# Nanobody mutations at a Streptomyces winged helix-turn-helix protein

The site on this Streptomyces winged helix-turn-helix domain-containing protein poses a mixed chemical problem. Its helices present largely nonpolar side chains, while the adjoining loops expose charges and backbone groups that need hydrogen-bond partners once water is displaced. A binder has to accommodate both kinds of surface.

Target sequence: MSSYPLVGDGIDPVVLSRTLSLPHPQMRVVAFYLTARKDPEFDYGVVMTGQEIAEAIDMNRTTFSKQLPVLTKAGWLRVAQRHGNVTYYGLGPVAEPERSNVVPLRRTA

Starting nanobody sequence: EVQLVESGGGVVQPGGSLRLSCAASGFTLGYYIMYWYRQAAGIERELIASIFLPVLIKYVDSVKGRFTISRDNSENTMYLQMNSLRAEDTGLYYCARPKSVRGALFLAGPSDMAYWGQGTLVTVSS

Modelled complex:
């Protein structure tokens, strides 16, 4: 069963395993982005400022900001949209290796 | 079928400790953000703690430093260790699983939950 991505269900076991192998600051950032609401109007980015995210995950703002380029280069995050000097990020291909919208979530034998 | 069963409630004196368990069946607990709620008489259910992975744990201020949420994925069970209990901690304690891991971050409301346990009663009285 299941070669199609799950929307709104539990975390994909493969993605979970990869997340657990990350250093703890990166793991916390990725865990946030895995669970945060994505906005279709912002190319499925998380529409929150860096300050808002850092506070939400109890991380120093500077420490949080340092994770973004590392995680983006590693494919965990991607730039979804830029609005002025604010960048909104979404999940990258490492976190969503099957990004097909052709096969929606449904039961299969 | 999905089930959540809380246990470990009881009567303790102020300053005492209790450890609550939430045994899950019908799904893999480790794939979801999971929550503890409590409900005092005459009050709506109050979120008290959430866990997703060991590094993303949140508590409301009133329990921070006294309560510890954890889980054992091999037993498909979540725990709440409650220390330095106070009279205001009295209530019915529930574990809950959200409808979706996405958008179910730290301060989810009761309407965001798909499944609840029956609750386990904690009474803190002198």
């Amino acid at each position: 069963m299941s070669s199609y991505p799950l929307v709104g269900d539990g975390i994909d076991p493969v993605v979970l395993s990869r997340t657990l192998s990350l250093p703890h600051p990166q793991m916390r950032v990725v865990a946030f982005y895995l669970t945060a609401r994505k906005d279709p109007e912002f190319d499925y980015g998380v529409v929150m400022t860096g300050q808002e995210i850092a506070e939400a995950i109890d991380m120093n703002r500077t420490t949080f900001s340092k994770q973004l380029p590392v995680l983006t280069k590693a494919g965990w995050l991607r730039v979804a949209q830029r609005h002025g000097n604010v960048t909104y990020y979404g999940l990258g291909p490492v976190a969503e290796p099957e990004r097909s919208n052709v096969v929606p979530l449904r039961r299969t034998a | 079928e999905v089930q959540l069963v809380e246990s470990g409630g009881g009567v303790v004196q102020p300053g005492g400790s209790l450890r609550l368990s939430c045994a899950a069946s019908g799904f893999t607990l480790g794939y979801y953000i999971m929550y503890w709620y409590r409900q005092a008489a005459g009050i709506e259910r109050e979120l008290i703690a959430s866990i997703f992975l060991p590094v993303l744990i949140k508590y409301v201020d009133s329990v921070k430093g006294r309560f510890t949420i954890s889980r054992d994925n091999s037993e498909n069970t979540m725990y709440l260790q409650m220390n330095s209990l106070r009279a205001e901690d009295t209530g019915l304690y529930y574990c809950a699983r959200p409808k979706s891991v996405r958008g179910a971050l730290f301060l989810a409301g009761p309407s965001d939950m798909a499944y609840w346990g029956q609750g386990t009663l904690v009474t803190v009285s002198s």

All structures and binding effects described here are computed, and none has been measured. Residues are numbered sequentially along each chain, not by an antibody scheme. Every mutation lies in one of the nanobody's binding loops (CDR1, CDR2 or CDR3). Each step is built on and compared with the current lead, the best design up to that point.

Step 1. F52→I in CDR2 is paired with S100→H in CDR3. F52 rests against target I11, A31 and T35, while S100 grazes target D9. The modelled interface deteriorates, and the starting design stays. I52 keeps target I11 and T35 but loses A31, and H100 finds no steady partner. Isoleucine may be too small to replace the ring, although the histidine could share the blame.

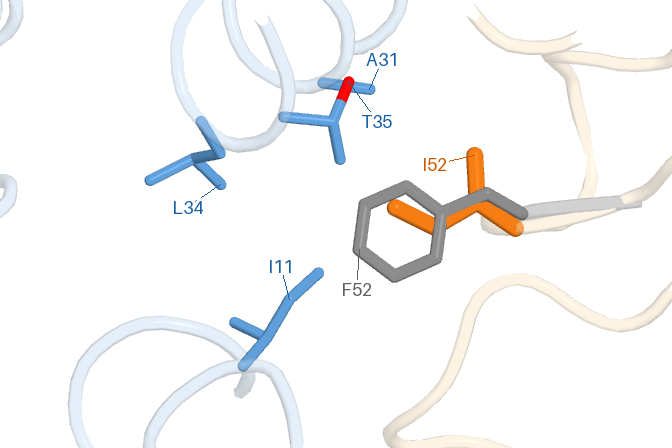
F52→I is shown with the old side chain in gray, the new one in orange, and target I11, A31, L34 and T35 in blue. In every panel, a dashed line is a polar contact in that particular model; the text counts only contacts that most of the models share.

Step 2. V55→E and V101→H replace two valines. V55 in CDR2 lies against target H24, M27 and R28 and hydrogen-bonds to R28 through its backbone. V101 in CDR3 touches target D9 and G10 and pairs with the D9 backbone. The result is a large predicted loss, and both mutations are dropped. The variant cannot be placed reliably, so its contacts are unknown. Burying a charge beside target M27 or crowding the target loop with histidine could each be costly.

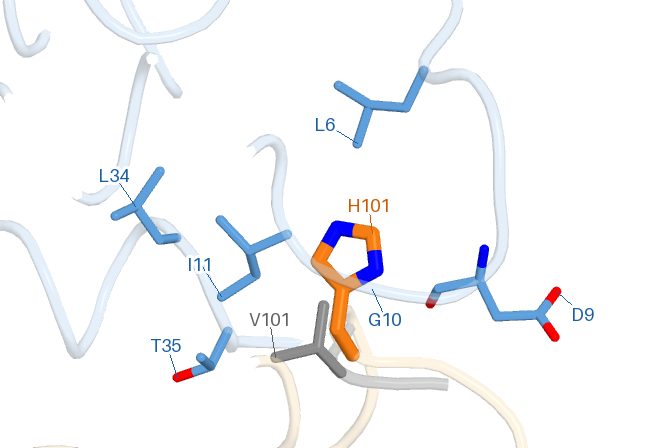
V101→H is shown with target D9, G10, I11 and T35.

Step 3. R102→I and L105→H alter CDR3, where R102 forms a salt bridge with target E96 and L105 touches target F32. Predicted binding is essentially unchanged, and the current lead stands. I102 settles against target Y4, L6, T35 and R37, whereas H105 only brushes T35. The new packing may roughly repay the lost salt bridge and leucine contact.

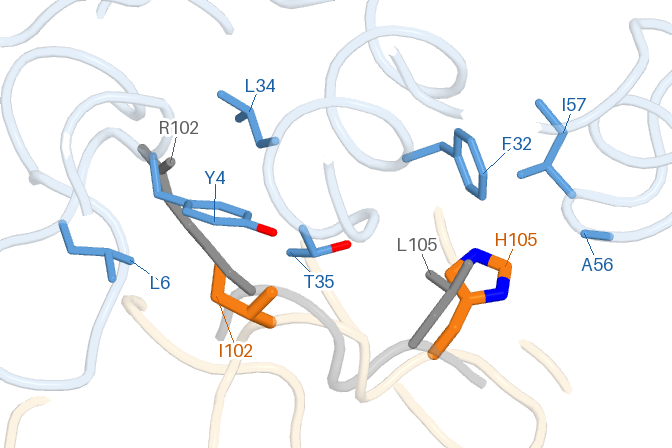
R102→I and L105→H appear with target Y4, L6, F32 and T35.

Step 4. Y32→L in CDR1 accompanies K99→L in CDR3. Y32 covers target G10, and K99 lightly touches target D9. The pair is predicted to diminish binding and is set aside. The nanobody shifts, leaving L32 in faint contact with target L16 and L99 without a steady partner. Binder Y31 also loses its backbone hydrogen bond to target I11. A flat ring probably suits the exposed backbone at glycine better than leucine does, but the two mutations are not separated.

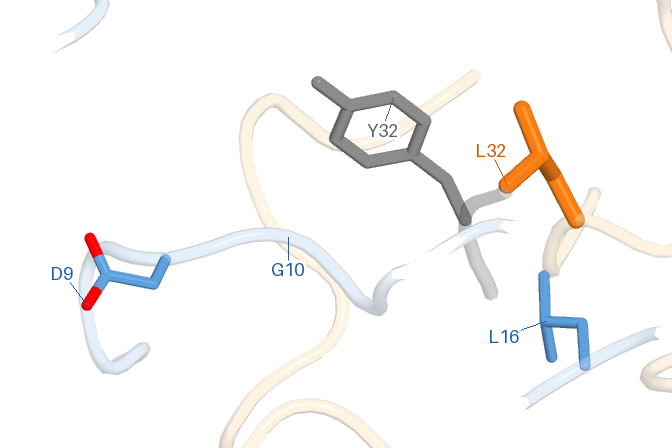
Y32→L is shown with target D9, G10 and L16.

Step 5. G30→E in CDR1 comes with V101→I. G30 skims target I11 and L16, while V101 sits on target D9 and G10. The modelled interface improves, and this variant becomes the current lead. E30 now leans on target L16. I101 retains the backbone bond to target D9 and packs against G10 and I11, and binder F52 gains target L34. Both longer side chains plausibly cover more nonpolar surface, glutamate through its methylene groups, so neither can take sole credit.

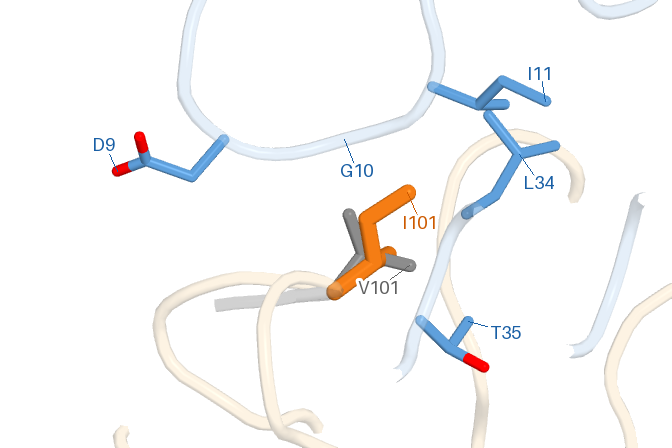
V101→I appears with target D9, G10, I11, L34 and T35.

Step 6. I101→N alone puts an amide where isoleucine meets target G10 and I11. The variant is expected to be a weaker binder, so I101 stays. N101 makes only glancing contacts and lacks the backbone bond to target D9, and binder A104 loses its backbone bond to target T35. The two side chains are similar in size, which suggests that nonpolar character matters here.

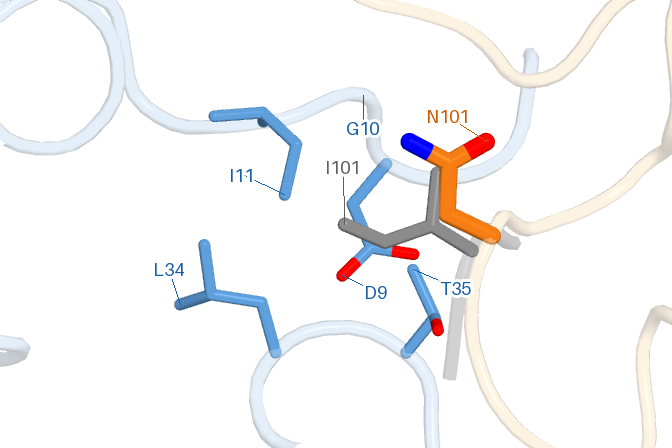
I101→N is shown with target D9, G10, I11 and T35.

Step 7. F52→L is combined with K99→R. F52 spans target I11, A31, L34 and T35, and K99 just reaches target D9. Predicted binding holds about level, and neither mutation is adopted. L52 keeps only target A31 and R99 remains marginal, while binder S100 gains a hydrogen bond to the target D9 backbone. That bond may offset the lost packing, but the contacts do not settle the matter.

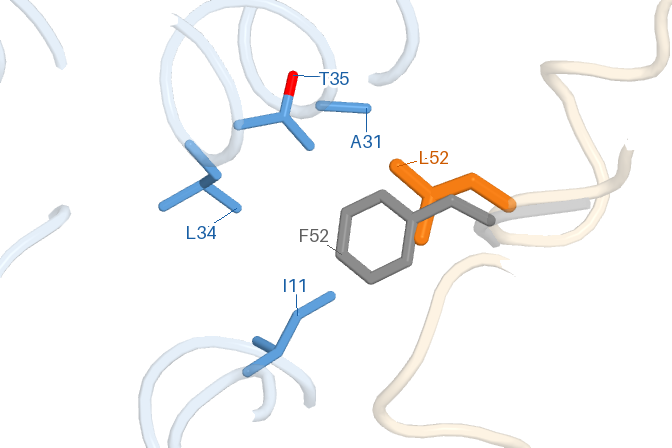
F52→L appears with target I11, A31, L34 and T35.

Step 8. F106→P removes a CDR3 ring that lies against target F32, A36 and M48. The mutation is predicted to boost binding and joins the current lead. P106 has no persistent target contact, and binder L105 loses its packing with target F32, although binder S100 gains the hydrogen bond to the target D9 backbone. Contacts alone explain this poorly. Proline restricts backbone rotation and may hold CDR3 in a favorable shape.

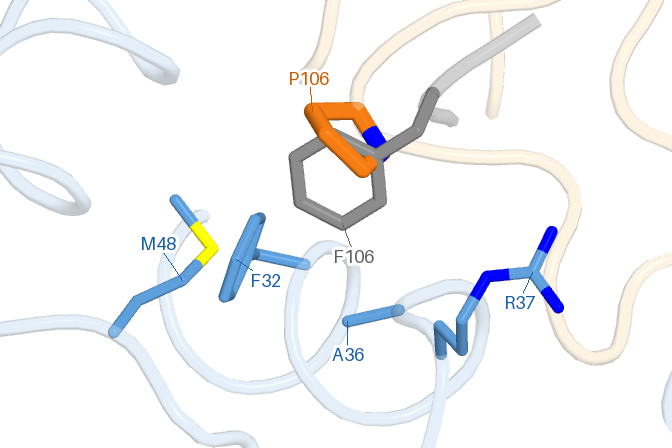
F106→P is shown with target F32, A36, R37 and M48.

Step 9. L56→I moves the branch point of a CDR2 side chain that touches target A31, F32 and I57. A predicted loss follows, and leucine is retained. I56 exchanges target F32 for R28, while binder F52 loses target L34 and binder L53 loses target T19. Branching next to the backbone may alter how CDR2 sits on the helices, though these contact changes need not be the cause of the loss.

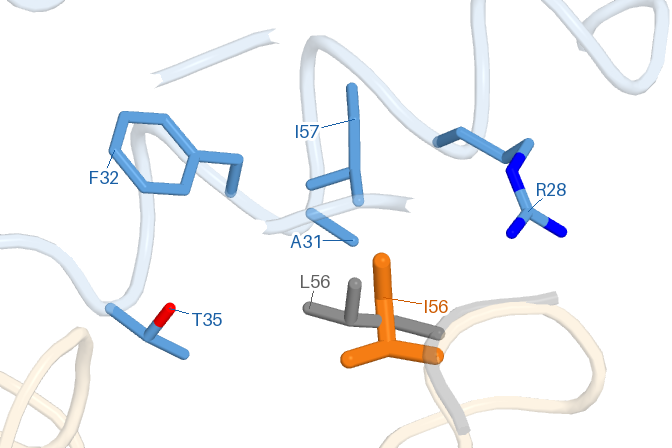
L56→I appears with target R28, A31, F32 and I57.

Step 10. I57→T in CDR2 is made with R102→G. Binder I57 scarcely meets target D58, and R102 now rests on target L6. The modelled interface deteriorates, leaving the current lead in place. T57 stays peripheral, G102 brushes target L34 and T35, and binder S100 loses its bond to target D9. Despite new contacts elsewhere with target T35 and R37, glycine may loosen CDR3 too much. A cost from the threonine cannot be excluded.

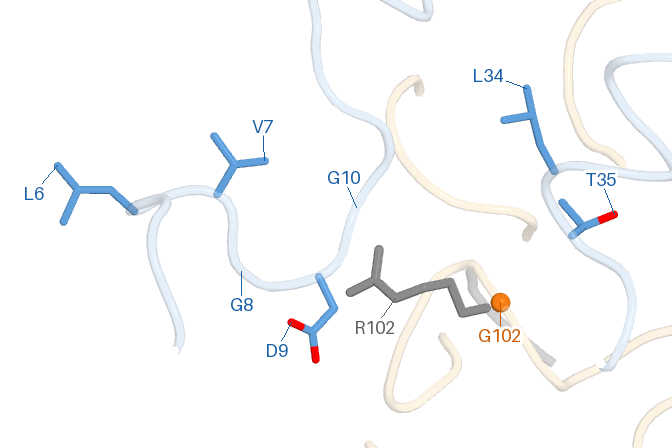
R102→G is shown with target L6, D9, L34 and T35.

Step 11. L56→E and S100→H are introduced together. L56 contacts target A31, F32 and I57, and S100 hydrogen-bonds to the target D9 backbone. The variant is expected to be a much weaker binder and is discarded. No dependable binding arrangement emerges. A carboxylate would probably be poorly solvated on this nonpolar patch, and histidine is unlikely to reproduce the short reach of the serine hydroxyl.

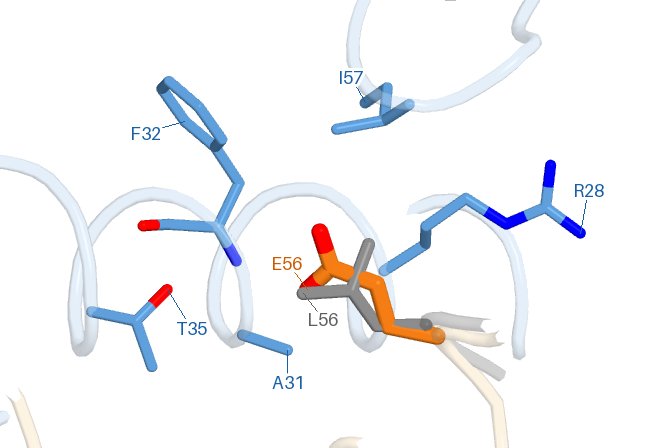
L56→E is shown with target R28, A31, F32 and I57, with the variant laid onto the earlier design's pose.

Step 12. L53→V and L56→M change two CDR2 leucines. L53 touches target T19 and A31, and L56 touches target A31, F32 and I57. Together they are predicted to diminish binding, so both leucines remain. V53 meets target L20 and M27 instead, M56 loses target I57, and binder F52 loses target L34. Both replacements are nonpolar, which points to shape as the likely problem at one or both positions.

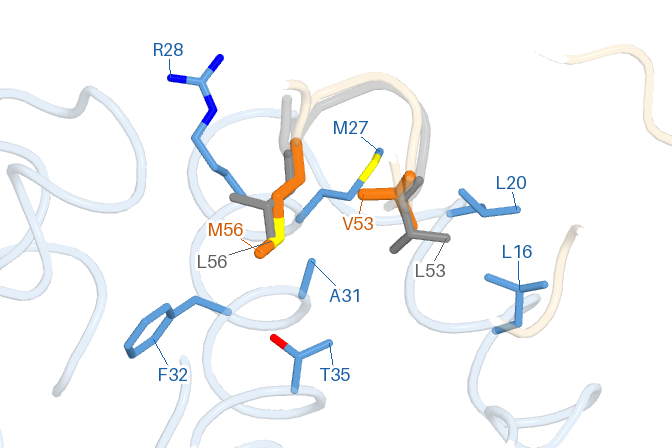
L53→V and L56→M appear with target L20, M27, A31 and F32.

Step 13. L56→V is paired with L105→T. L56 occupies the patch formed by target A31, F32 and I57, while L105 only skirts target F32, A36 and R37. There is no clear predicted change, and the current lead is kept. V56 contacts target R28 and A31, and T105 has no stable partner. CDR2 loses much the same contacts as in step 9, so they do not explain the different outcome. Threonine may compensate, but its effect is not isolated.

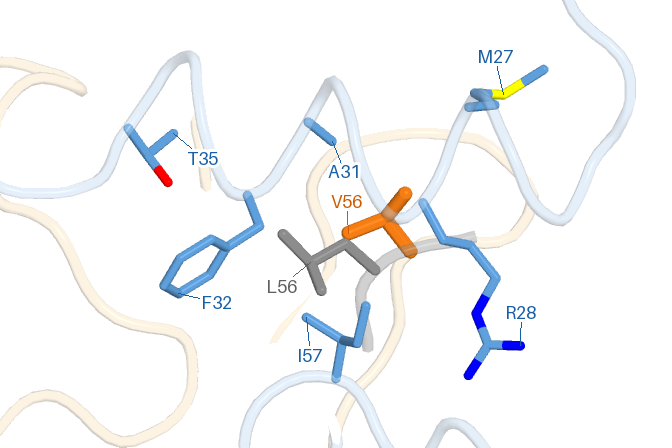
L56→V is shown with target R28, A31, F32 and I57.

Step 14. Y32→W enlarges a CDR1 residue that covers target D9 and G10 and hydrogen-bonds to the G10 backbone. The modelled interface deteriorates, and tyrosine stays. W32 preserves the packing but not the hydrogen bond, and binder S100 and I101 both lose their bonds to target D9. The bulkier ring, which lacks a hydroxyl, appears to disturb the bonding network around this target loop.

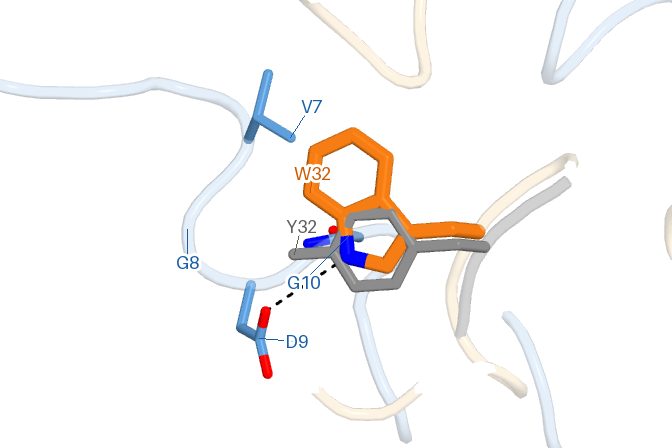
Y32→W appears with target V7, G8, D9 and G10.

Step 15. Y32→L and I101→T both face that same loop, where Y32 engages target D9 and G10 and I101 packs against target G10 and I11. The outcome is a predicted loss, and neither is carried forward. L32 touches target G10 without a hydrogen bond. T101 keeps the backbone bond to target D9 but packs only against I11. A new salt bridge from binder R97 to target D9 seems insufficient to make up for the thinner coverage.

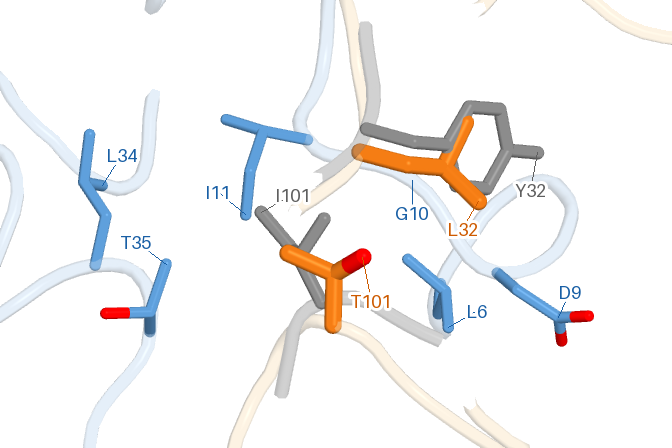
I101→T and Y32→L are shown with target D9, G10, I11 and T35.

Step 16. K99→R and L105→Y change two lightly engaged CDR3 residues. K99 grazes target D9, and L105 lies at the edge of target F32, A36 and R37. The variant is expected to be a stronger binder and becomes the current lead. Y105 packs against target F32, T35 and A56, pairs backbone to backbone with T35, and hydrogen-bonds to the A56 backbone. Binder P106 also reaches target A56, while R99 stays marginal. A ring with a polar tip is the likelier source of the gain, although the mutations are made together.

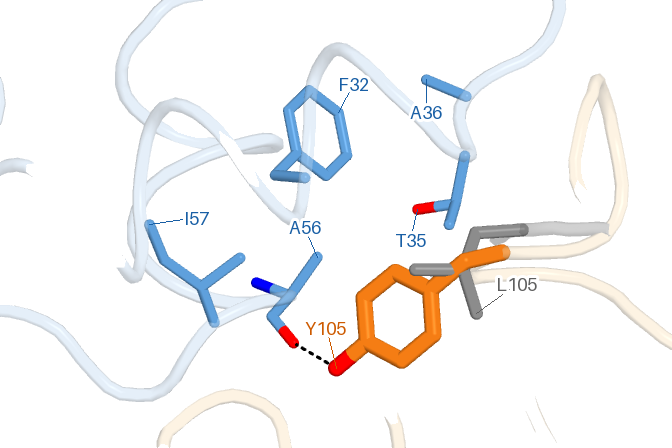
L105→Y appears with target F32, T35, A36 and A56.

Step 17. I101→N is combined with the reversion Y105→L. I101 covers target G10 and I11, and Y105 bridges target F32, T35 and A56. The pair is predicted to diminish binding and is rejected. N101 keeps the backbone bond to target D9 this time, but trades G10 and I11 for T35. L105 touches target F32 and A36 without the tyrosine's hydrogen bonds. In light of steps 6 and 16, both mutations probably contribute.

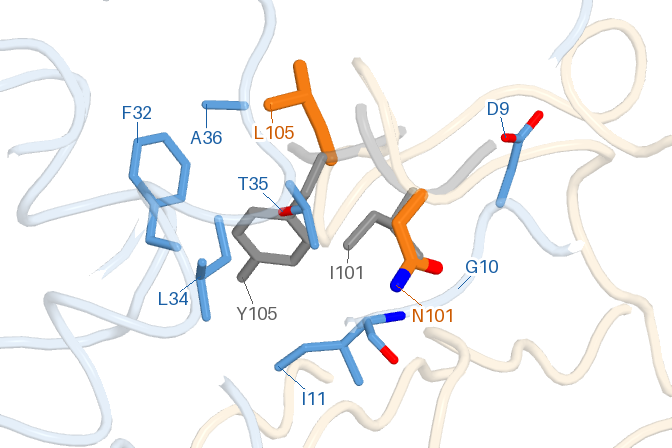
I101→N and Y105→L are shown with target G10, I11, F32, T35 and A36.

Step 18. F52→L is made alone, replacing the ring that spans target I11, A31, L34 and T35. The modelled interface deteriorates sharply, and F52 is retained. L52 reaches only target I11 and A31, and binder Y31, L53 and P54 lose packing with target I11, T19 and L20, respectively. The step 7 variant tolerates leucine and also carries R99, but lacks Y105 and P106. The ring may therefore matter more once CDR3 is seated differently.

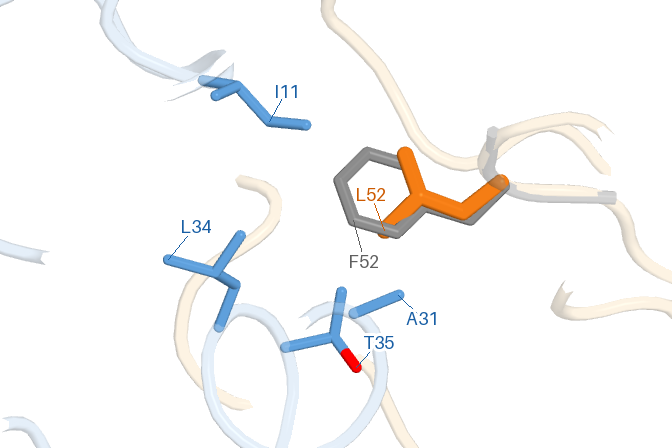
F52→L is shown with target I11, A31, L34 and T35.

The best design overall is that of step 16, which carries G30→E, K99→R, V101→I, L105→Y and F106→P. Its interface is modelled with confidence, and it is expected to be a much stronger binder than the starting nanobody.

Final nanobody sequence: EVQLVESGGGVVQPGGSLRLSCAASGFTLEYYIMYWYRQAAGIERELIASIFLPVLIKYVDSVKGRFTISRDNSENTMYLQMNSLRAEDTGLYYCARPRSIRGAYPLAGPSDMAYWGQGTLVTVSS

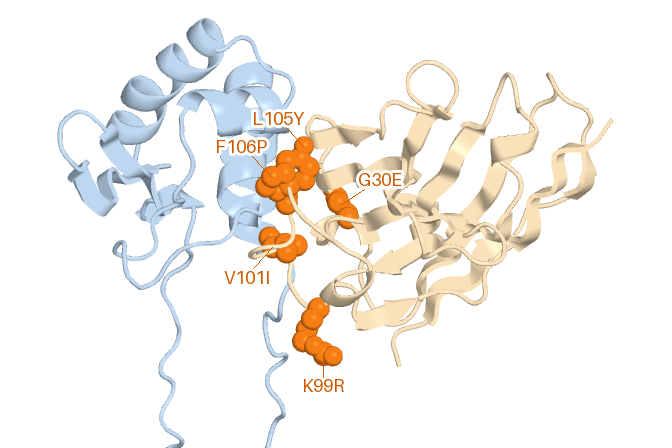
The whole final complex is shown with the target in pale blue, the binder in pale orange, and side chains that differ from the start as orange spheres.

The predictions favor a binder that combines nonpolar packing with hydrogen bonds to the target's backbone. Along the target loop from D9 to I11, binder Y31, Y32, S100 and I101 supply those bonds. Tyrosine is preferred at binder position 32 and a branched nonpolar residue at 101, while the small hydroxyl of serine appears to suit 100. Against the target helices, the predictions favor a nonpolar CDR2, with phenylalanine at 52 and leucine at 56 flanking L53, P54 and V55. Near target F32, T35 and A56, they favor tyrosine at binder position 105 followed by proline, with the backbone of binder residues 103 to 105 bonding to target T35.

They argue against a polar side chain at binder position 101, tryptophan or leucine at 32, and removal of the ring at 52 in the final design. Glutamate at 55 or 56 is also best avoided, with the caveat that each large predicted loss there comes alongside a histidine in CDR3.